# Changing a nanobody's loops against a phage protein

The surface this nanobody covered, on a phage protein from bacteria, took in one face of a helix, the short strands beside it and several neighboring loops. All structures and outcomes here were computed rather than measured, so they may be mistaken.

Target sequence: MSTPKTFRKKPVEIQAMRLVGDNGRIHAVYKWVEENTQGSFDPMAAQIPASGVSIDPATGYMLIATLEGVMQAKPGDWIIRGVQGEFYPCKPDIFEATYDEVSA

Starting nanobody: QVKLEESGGGLVQAGGSLRLSCAASGRIDDNFIMGWFRQTPGKERELVAAIILFIDKTHYADSVKGRFTISRDNAKSTVYLQMNSLKPEDTAVYYCAAIRFFGEGSYWGPGTQVTVSS

Predicted starting complex, target first:
């Protein structure tokens, strides 16, 4: 019977902003994603773009379109720009366990 | 604290029009989504139309696109839903909602009945 093989992730640096604080910071995160993706999208449309950002009009949560679907970002989540330029949300406990801030 | 009250519902024949109003008391700033939802008995409440104030964008359910228009006044104290070319399947209780950006809560009106007869 085949068994799992063990692998180690290659070290990478990413960019991230956290969805906390006042509305100015939340607006800055929205603009950051909007400017670096296919932009704002209609979350009620039948076709969703491969990348983008929106607000769920039913809940008020930020939505991030990815190739794997639309992901919901909740208060306290980190928004990550991955090494391929893709955006996705990450729960704060996972982010803190996975990343350290890189000093300039 | 925000309180919402709908008006303008009623009975109308198919093909007719109604204009719903939602009067808000309390503070509504750019951090709200203003929306209209509807519900028929035994079904879940569904979003009909919304304005996301921060980005000044409107969204509509596919079933109402081209027929319904959401708008607001300059003081942002009243939100409207203009409903044209009404169909019997539009019959529902219509609720106004103010949903805080980022999911920090929501405020709902008591609802207004819209009945479209064939």
């Amino acid at each position: 019977m085949s068994t799992p093989k063990t692998f180690r992730k290659k070290p990478v640096e990413i960019q991230a902003m956290r969805l906390v604080g006042d509305n100015g910071r939340i607006h800055a995160v929205y603009k950051w994603v909007e400017e670096n993706t296919q932009g704002s999208f209609d979350p009620m449309a039948a076709q969703i773009p491969a990348s983008g950002v929106s607000i769920d009009p039913a809940t008020g949560y930020m939505l991030i379109a990815t190739l794997e679907g639309v992901m919901q970002a909740k208060p306290g989540d980190w928004i990550i720009r991955g090494v391929q330029g893709e955006f996705y949300p990450c729960k704060p406990d996972i982010f803190e366990a996975t990343y350290d801030e890189v000093s300039a | 604290q925000v309180k919402l009250e709908e008006s303008g519902g009623g009975l109308v024949q198919a093909g007719g029009s109604l204009r719903l109003s939602c009067a808000a008391s309390g503070r509504i700033d750019d951090n709200f989504i203003m929306g209209w939802f509807r519900q028929t008995p035994g079904k879940e409440r569904e979003l009909v139309a919304a304005i996301i104030l921060f980005i000044d964008k409107t969204h509509y359910a596919d079933s109402v696109k081209g027929r319904f228009t959401i708008s607001r006044d300059n003081a942002k104290s009243t939100v409207y839903l203009q409903m044209n070319s009404l169909k019997p399947e539009d019959t529902a209780v219509y609720y106004c909602a103010a949903i805080r950006f980022f999911g920090e809560g929501s405020y709902w009106g008591p609802g207004t009945q819209v009945t479209v007869s064939s």

Numbering runs sequentially along each chain, without an antibody scheme. Changes always refer to the binder, and each design was compared with the parent sequence, meaning the best one up to that point. Both chains started with an Ile55, so watch which is meant.

## The target helix and the strands beside it

Asparagine 31 to glutamine and isoleucine 55 to lysine, placed in the parent sequence, shifted predicted binding unfavorably. In CDR1, Gln31 still touched target Asn23 but lost the hydrogen bond to it. In CDR2, Lys55 stayed against target Tyr30 and formed a salt bridge with target Glu34, while framework Lys65 lost its own with target Asp42. The new charge pair apparently did not cover the losses.

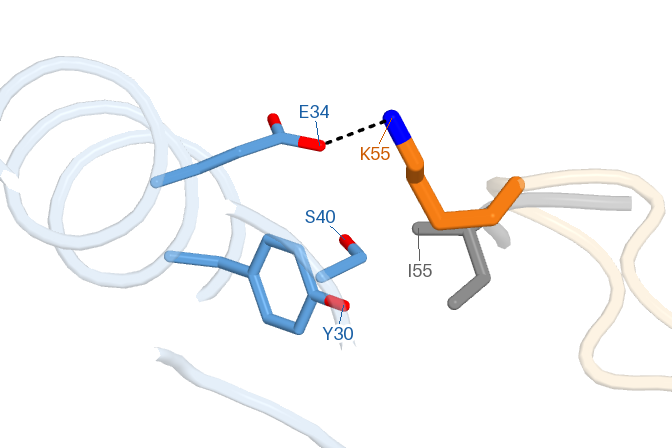
Isoleucine 55 to lysine near target Tyr30, Glu34 and Ser40, with the old side chain gray, the new one orange and target residues blue. Dashes in these pictures mark polar contacts in a single prediction; a bond that most other predictions lack is treated as absent in the text.

The short version for asparagine 31 to arginine with phenylalanine 101 to leucine: likely much better binding. Arg31 preserved the hydrogen bond to target Asn23. In CDR3, Leu101 kept contact with target Ile55 but gave up target Ile26, which binder Phe54 picked up. The smaller side chain may have let the loops settle better, though neither change was tested alone. This became the parent sequence.

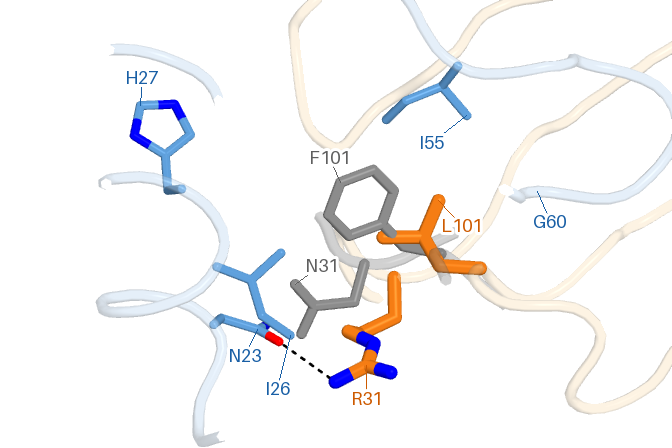
Phenylalanine 101 to leucine and asparagine 31 to arginine, with target Asn23, Ile26 and Ile55.

For isoleucine 33 to phenylalanine with phenylalanine 102 to leucine, the predicted effect was about neutral. Phe33 reached beyond target Pro57 to Ile55 and Gly60. Leu102 retained target Ile26, Pro75 and the backbone hydrogen bond to Gly60, and added Leu19. Binder Phe54 lost target Ile55, however, so gains and losses may have canceled. The parent sequence stayed.

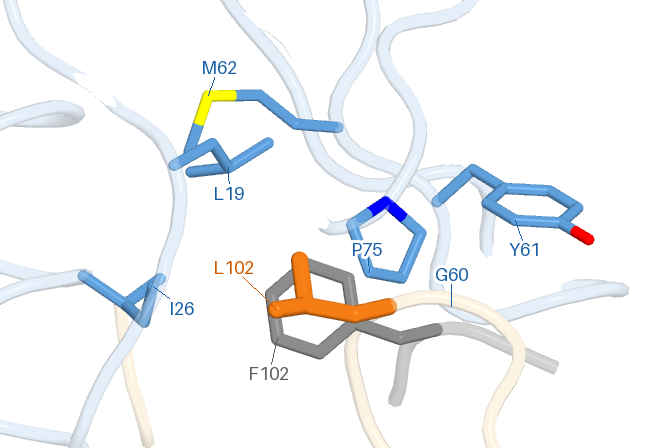
Phenylalanine 102 to leucine among target Leu19, Ile26, Gly60 and Pro75.

With arginine 31 to aspartate and phenylalanine 102 to glycine, the modelled grip neither tightened nor loosened appreciably, and the pair was not kept. Asp31 still hydrogen-bonded to target Asn23, suggesting that the bond did not depend on charge. Gly102 lost the packing against target Ile26 and Pro75 but held the backbone bond to Gly60. The contacts do not explain why removing a whole ring cost so little.

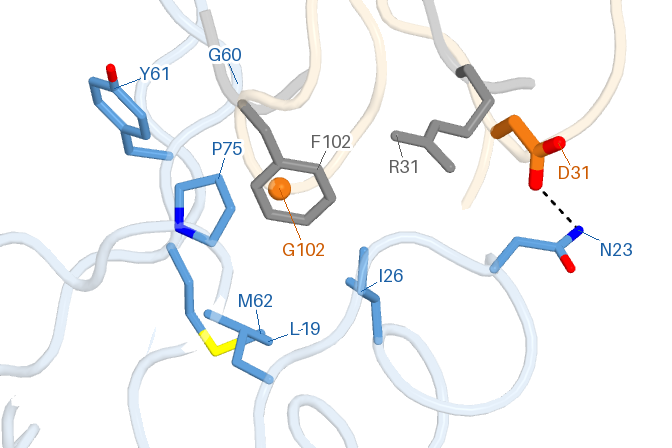
Phenylalanine 102 to glycine and arginine 31 to aspartate, with target Asn23, Ile26, Gly60 and Pro75.

Next came lysine 57 to asparagine with leucine 101 to methionine, and the predicted call was reduced binding. Binder Lys57 had only grazed target Ser40, and Asn57 found no lasting partner. Met101 lay against target Gly60 instead of Ile55, perhaps a poorer use of a hydrophobic side chain.

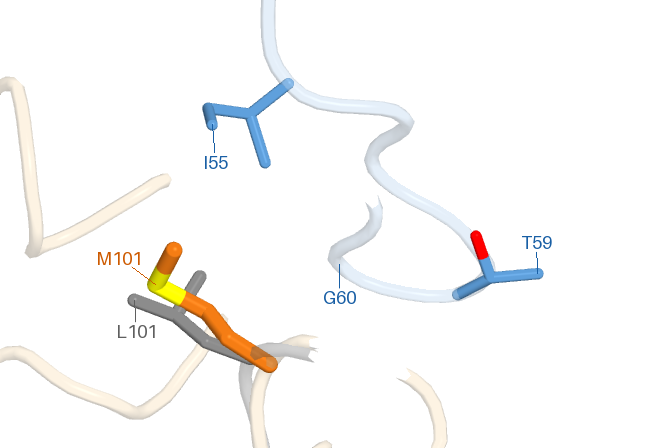
Leucine 101 to methionine beside target Ile55, Thr59 and Gly60.

What happened with phenylalanine 54 to leucine and isoleucine 55 to leucine was that predicted binding fell sharply. Both CDR2 residues stayed on the target helix, Leu54 against Asn23, Ile26 and His27, and Leu55 against Tyr30. Both also lost target Ile55 on the strand. Hydrophobicity alone was evidently not enough, and shape probably mattered.

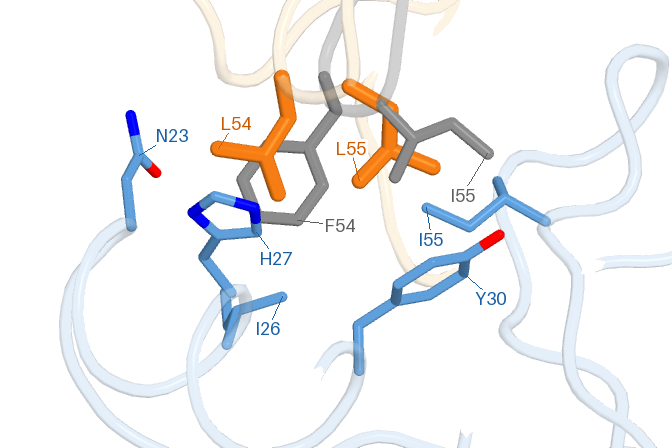
Phenylalanine 54 to leucine and isoleucine 55 to leucine, facing target Ile26, His27, Tyr30 and Ile55.

Arginine 31 to histidine and phenylalanine 102 to tryptophan, placed in the parent sequence, shifted predicted binding favorably. His31 kept the hydrogen bond to target Asn23. Trp102 retained target Ile26, Pro75 and the Gly60 backbone bond, reached Ile55, and also hydrogen-bonded to Asn23. An indole offers a broad hydrophobic face plus an NH donor, which plausibly suited this mixed patch. Both changes were carried forward.

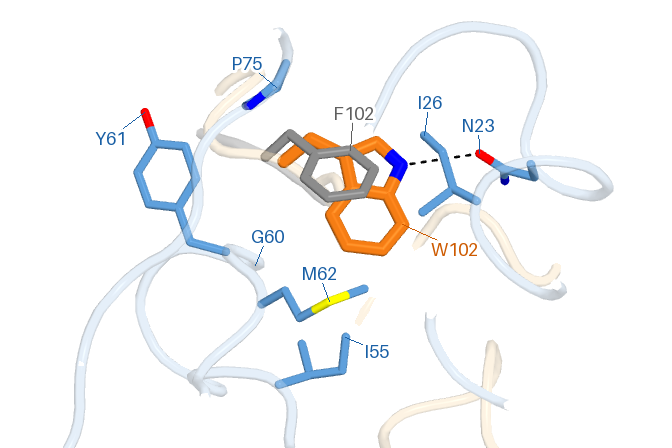
Phenylalanine 102 to tryptophan among target Asn23, Ile26, Ile55, Gly60 and Pro75.

## The target's loops and the edge of the helix

The short version for isoleucine 33 to valine with leucine 101 to tyrosine: likely much worse binding. Val33 still met target Pro57. Tyr101 pressed on target Ile55, which Leu101 only brushed in this parent sequence. Meanwhile binder Phe54 lost target Asn23 and Ile26, and binder Ile55 lost target Ile55, so the ring may have displaced CDR2.

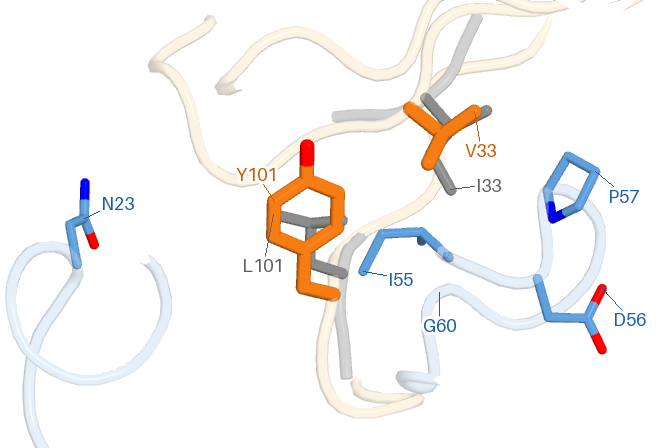
Leucine 101 to tyrosine and isoleucine 33 to valine, with target Asn23, Ile55, Pro57 and Gly60.

Histidine 59 to methionine with isoleucine 99 to glutamate was predicted to be strongly unfavorable. In CDR2, His59 had hydrogen-bonded to target Asp42 and rested on Pro43 and Met44; Met59 touched just Pro43 and Pro57. In CDR3, Glu99 kept target Ala58 but lost Thr59. Removing a polar partner and putting a charge against a largely nonpolar spot could each have hurt.

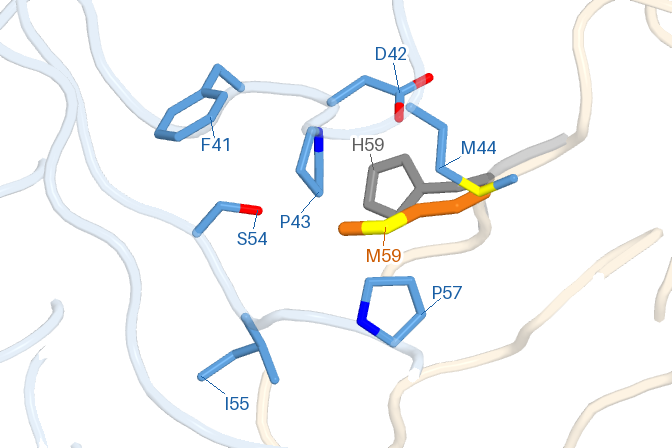
Histidine 59 to methionine beside target Asp42, Pro43, Met44 and Pro57.

With phenylalanine 54 to tyrosine and isoleucine 55 to valine, the modelled grip loosened. Tyr54 gained a hydrogen bond to target His27 but left Asn23 and Ile26. Val55 seemed too short to hold either target Tyr30 or Ile55, and binder His31 lost its bond to target Asn23.

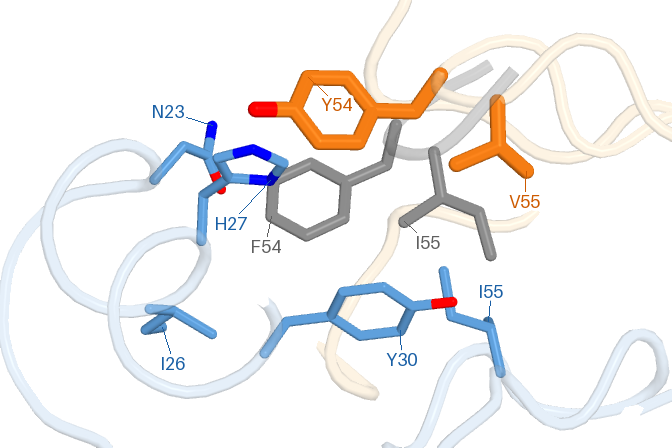
Phenylalanine 54 to tyrosine and isoleucine 55 to valine, with target Ile26, His27, Tyr30 and Ile55.

Isoleucine 55 to histidine was paired with leucine 101 to asparagine, and the predicted call was greatly reduced binding. His55 merely skimmed target Tyr30 and no longer reached target Ile55. Asn101, like the leucine, made only glancing contact. Putting more polar groups on both sides of target Ile55 probably weakened its hydrophobic cover.

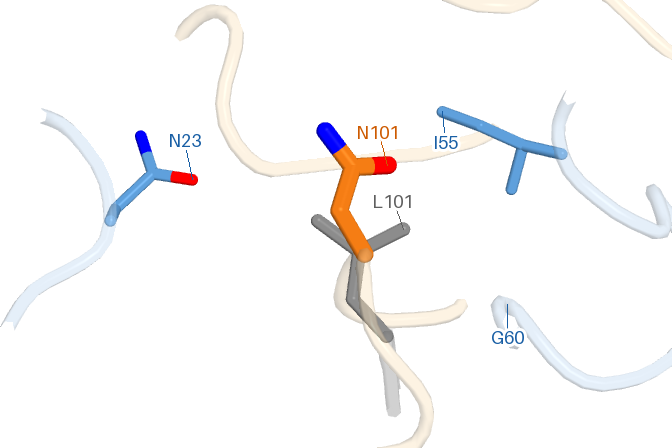
Leucine 101 to asparagine near target Asn23, Ile55 and Gly60.

With histidine 31 to leucine and arginine 100 to proline, predicted binding went far down. Leu31 could hydrogen-bond to target Asn23 only through backbone, and Pro100 lost the arginine's faint contact with target Thr59 and Gly60. The whole pose shifted, bringing binder Phe32 onto the target and pulling binder His59 off target Asp42. Proline's constrained backbone may have reshaped CDR3.

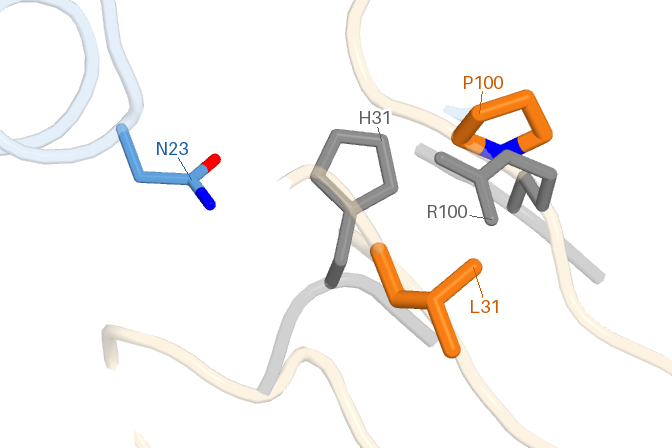
Histidine 31 to leucine and arginine 100 to proline, with target Asn23.

Isoleucine 55 to histidine and tryptophan 102 to leucine, placed in the parent sequence, shifted predicted binding unfavorably. Here His55 hydrogen-bonded to target Tyr30, but again missed target Ile55. Leu102 kept the Gly60 backbone bond and touched target Leu19, Ile26 and Pro75, yet lost target Ile55 and the bond to Asn23. That fit the idea that tryptophan's extra reach was useful.

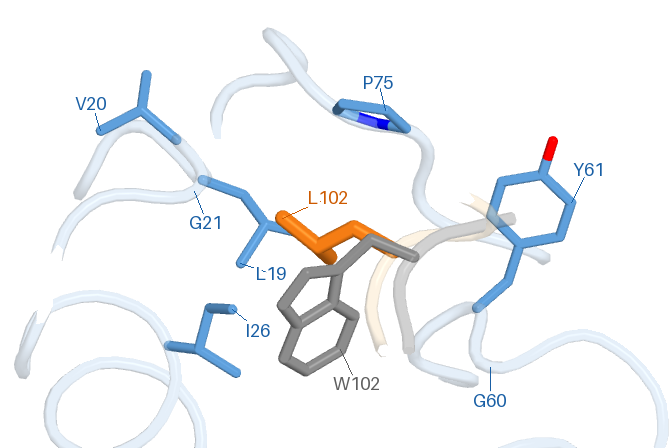
Tryptophan 102 to leucine among target Leu19, Ile26, Gly60 and Pro75.

## Around the target's Pro57 to Gly60 turn

The short version for isoleucine 99 to threonine with glycine 103 to leucine: likely much worse binding. The smaller, more polar Thr99 held target Thr59 but lost Ala58. Gly103 had formed a backbone hydrogen bond with target Thr59, whereas Leu103 made only fleeting contacts. Glycine may have allowed a close approach that a side chain prevented.

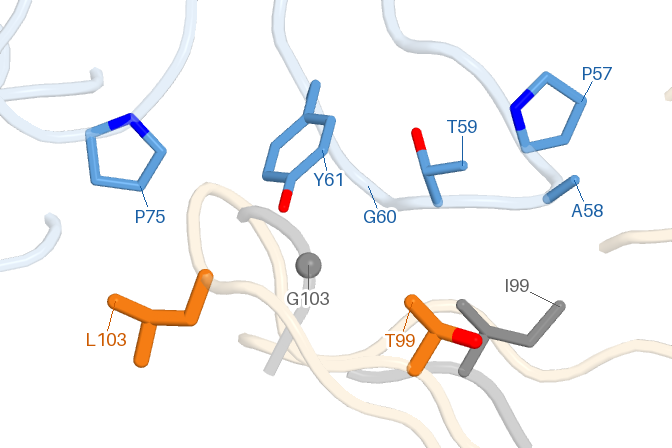
Isoleucine 99 to threonine and glycine 103 to leucine, with target Ala58, Thr59, Tyr61 and Pro75.

Aspartate 30 to asparagine with leucine 101 to arginine came out strongly unfavorable in the prediction. Binder residue 30 stayed at the fringe of target Asn23. Arg101 hydrogen-bonded to Asn23 and leaned on target Ile26, while binder Trp102 lost both its Asn23 bond and target Ile55. The arginine appeared to compete with its neighbor.

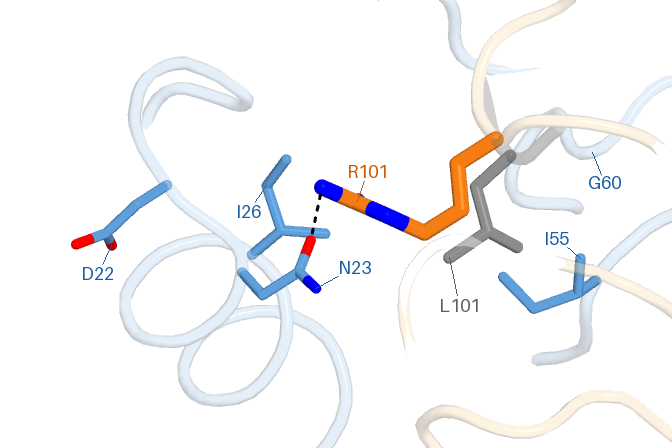
Leucine 101 to arginine near target Asn23, Ile26 and Ile55.

With isoleucine 99 to tyrosine and arginine 100 to lysine, the modelled grip loosened considerably. Tyr99 covered target Pro57 and Ala58 and hydrogen-bonded to the Pro57 backbone, but left Thr59. Lys100 remained peripheral. Binder Trp102 lost its bond to target Asn23, hinting that the bulkier ring had nudged CDR3.

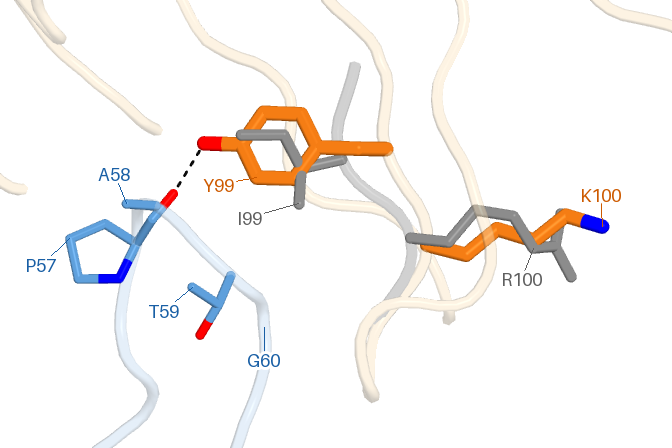
Isoleucine 99 to tyrosine and arginine 100 to lysine, along target Pro57, Ala58, Thr59 and Gly60.

For leucine 101 to isoleucine with glycine 103 to leucine, the predicted call was reduced binding. Ile101 settled against target Ile55 and Leu103 against target Ile26. However, the backbone bond to target Thr59 disappeared again, as did the bond between binder His31 and target Asn23. The added packing seemingly could not replace them.

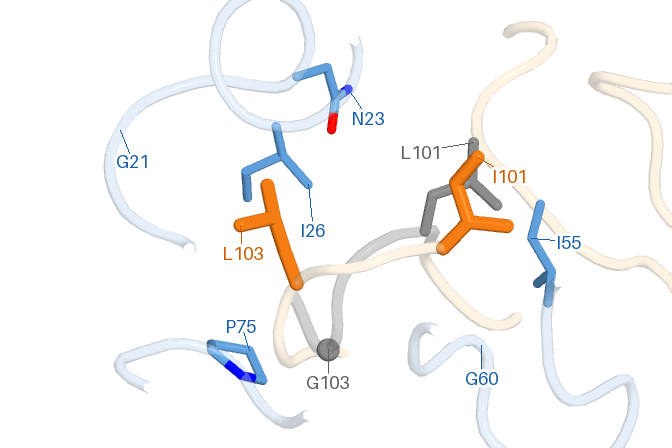
Glycine 103 to leucine and leucine 101 to isoleucine, with the old binder laid onto the new pose near target Ile26, Ile55 and Gly60.

## CDR2 and CDR3 across the helix and turn

What happened with leucine 53 to serine and isoleucine 55 to phenylalanine was that predicted binding went up. Binder residue 53 had no persistent target contact before or after. Phe55 kept both target Tyr30 and Ile55, and its ring may have filled the space between them better, although the serine could have helped indirectly. The gain came even though binder His59 lost its bond to target Asp42. This became the parent sequence.

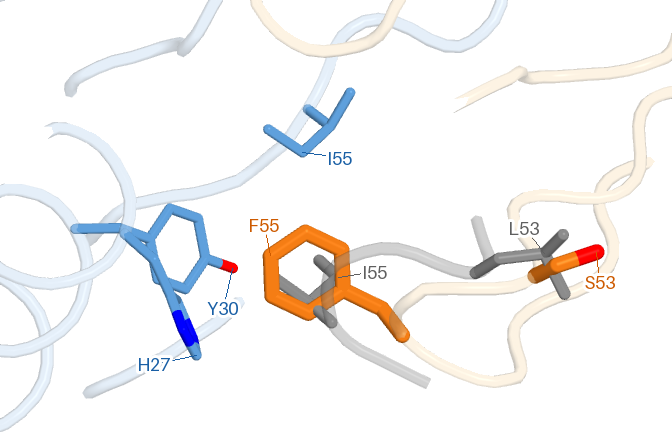
Isoleucine 55 to phenylalanine and leucine 53 to serine, with target His27, Tyr30 and Ile55.

Isoleucine 99 to proline and glycine 103 to glutamate, placed in the parent sequence, shifted predicted binding very unfavorably. Pro99 still touched target Ala58 and Thr59. Gly103 had been backbone-bonded to target Gly60 in this parent, and Glu103 made no stable contact. Both changes restricted the backbone, which may have kept CDR3 from lying along the turn.

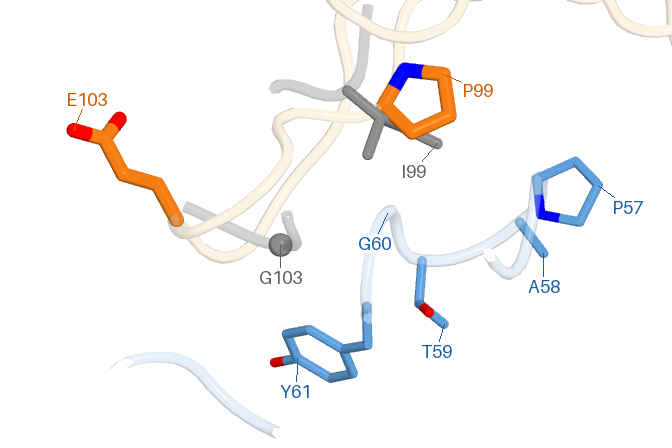
Isoleucine 99 to proline and glycine 103 to glutamate, along target Ala58, Thr59, Gly60 and Tyr61.

## The interface as a whole

The best design carried His31, Ser53, Phe55, Leu101 and Trp102. It was predicted to bind far better than the start, with a confidently modelled interface.

Final nanobody: QVKLEESGGGLVQAGGSLRLSCAASGRIDDHFIMGWFRQTPGKERELVAAIISFFDKTHYADSVKGRFTISRDNAKSTVYLQMNSLKPEDTAVYYCAAIRLWGEGSYWGPGTQVTVSS

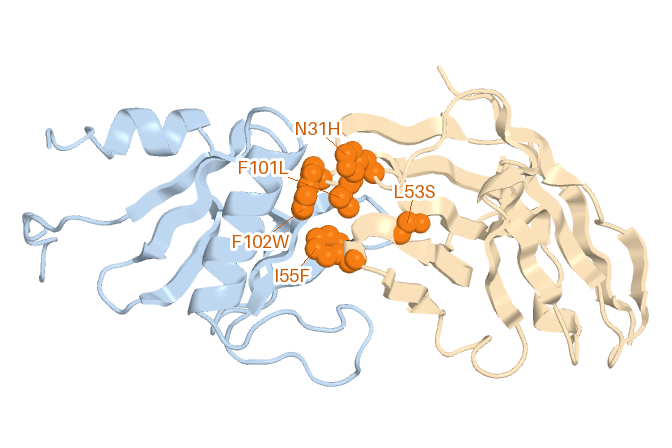
The final complex, with the target pale blue, the binder pale orange and side chains that differ from the start as orange spheres.

Because changes came in pairs, preferences at single positions remain inferences. The predictions favored hydrophobic cover over target Ile26, Tyr30 and Ile55, supplied mainly by binder Phe55 and Trp102, with Phe54 alongside on target His27. At binder 101 they favored leucine over aromatic, polar or other hydrophobic side chains. Target Asn23 suited hydrogen-bonding partners, here binder His31 and Trp102.

Along the target's turn, the predictions favored binder Ile99 on Ala58 and Thr59, and backbone hydrogen bonds from binder Trp102 and Gly103 to Gly60. Binder Phe37, Leu47, Ile52 and His59 completed the cover over target Pro43, Met44, Pro57 and Ala58.

The designs predicted to bind worse suggest what to avoid: a side chain at binder 103, proline in CDR3, replacements for Ile99 or Phe54, residues at 55 that miss target Ile55, and new polar contacts that come at the expense of existing ones.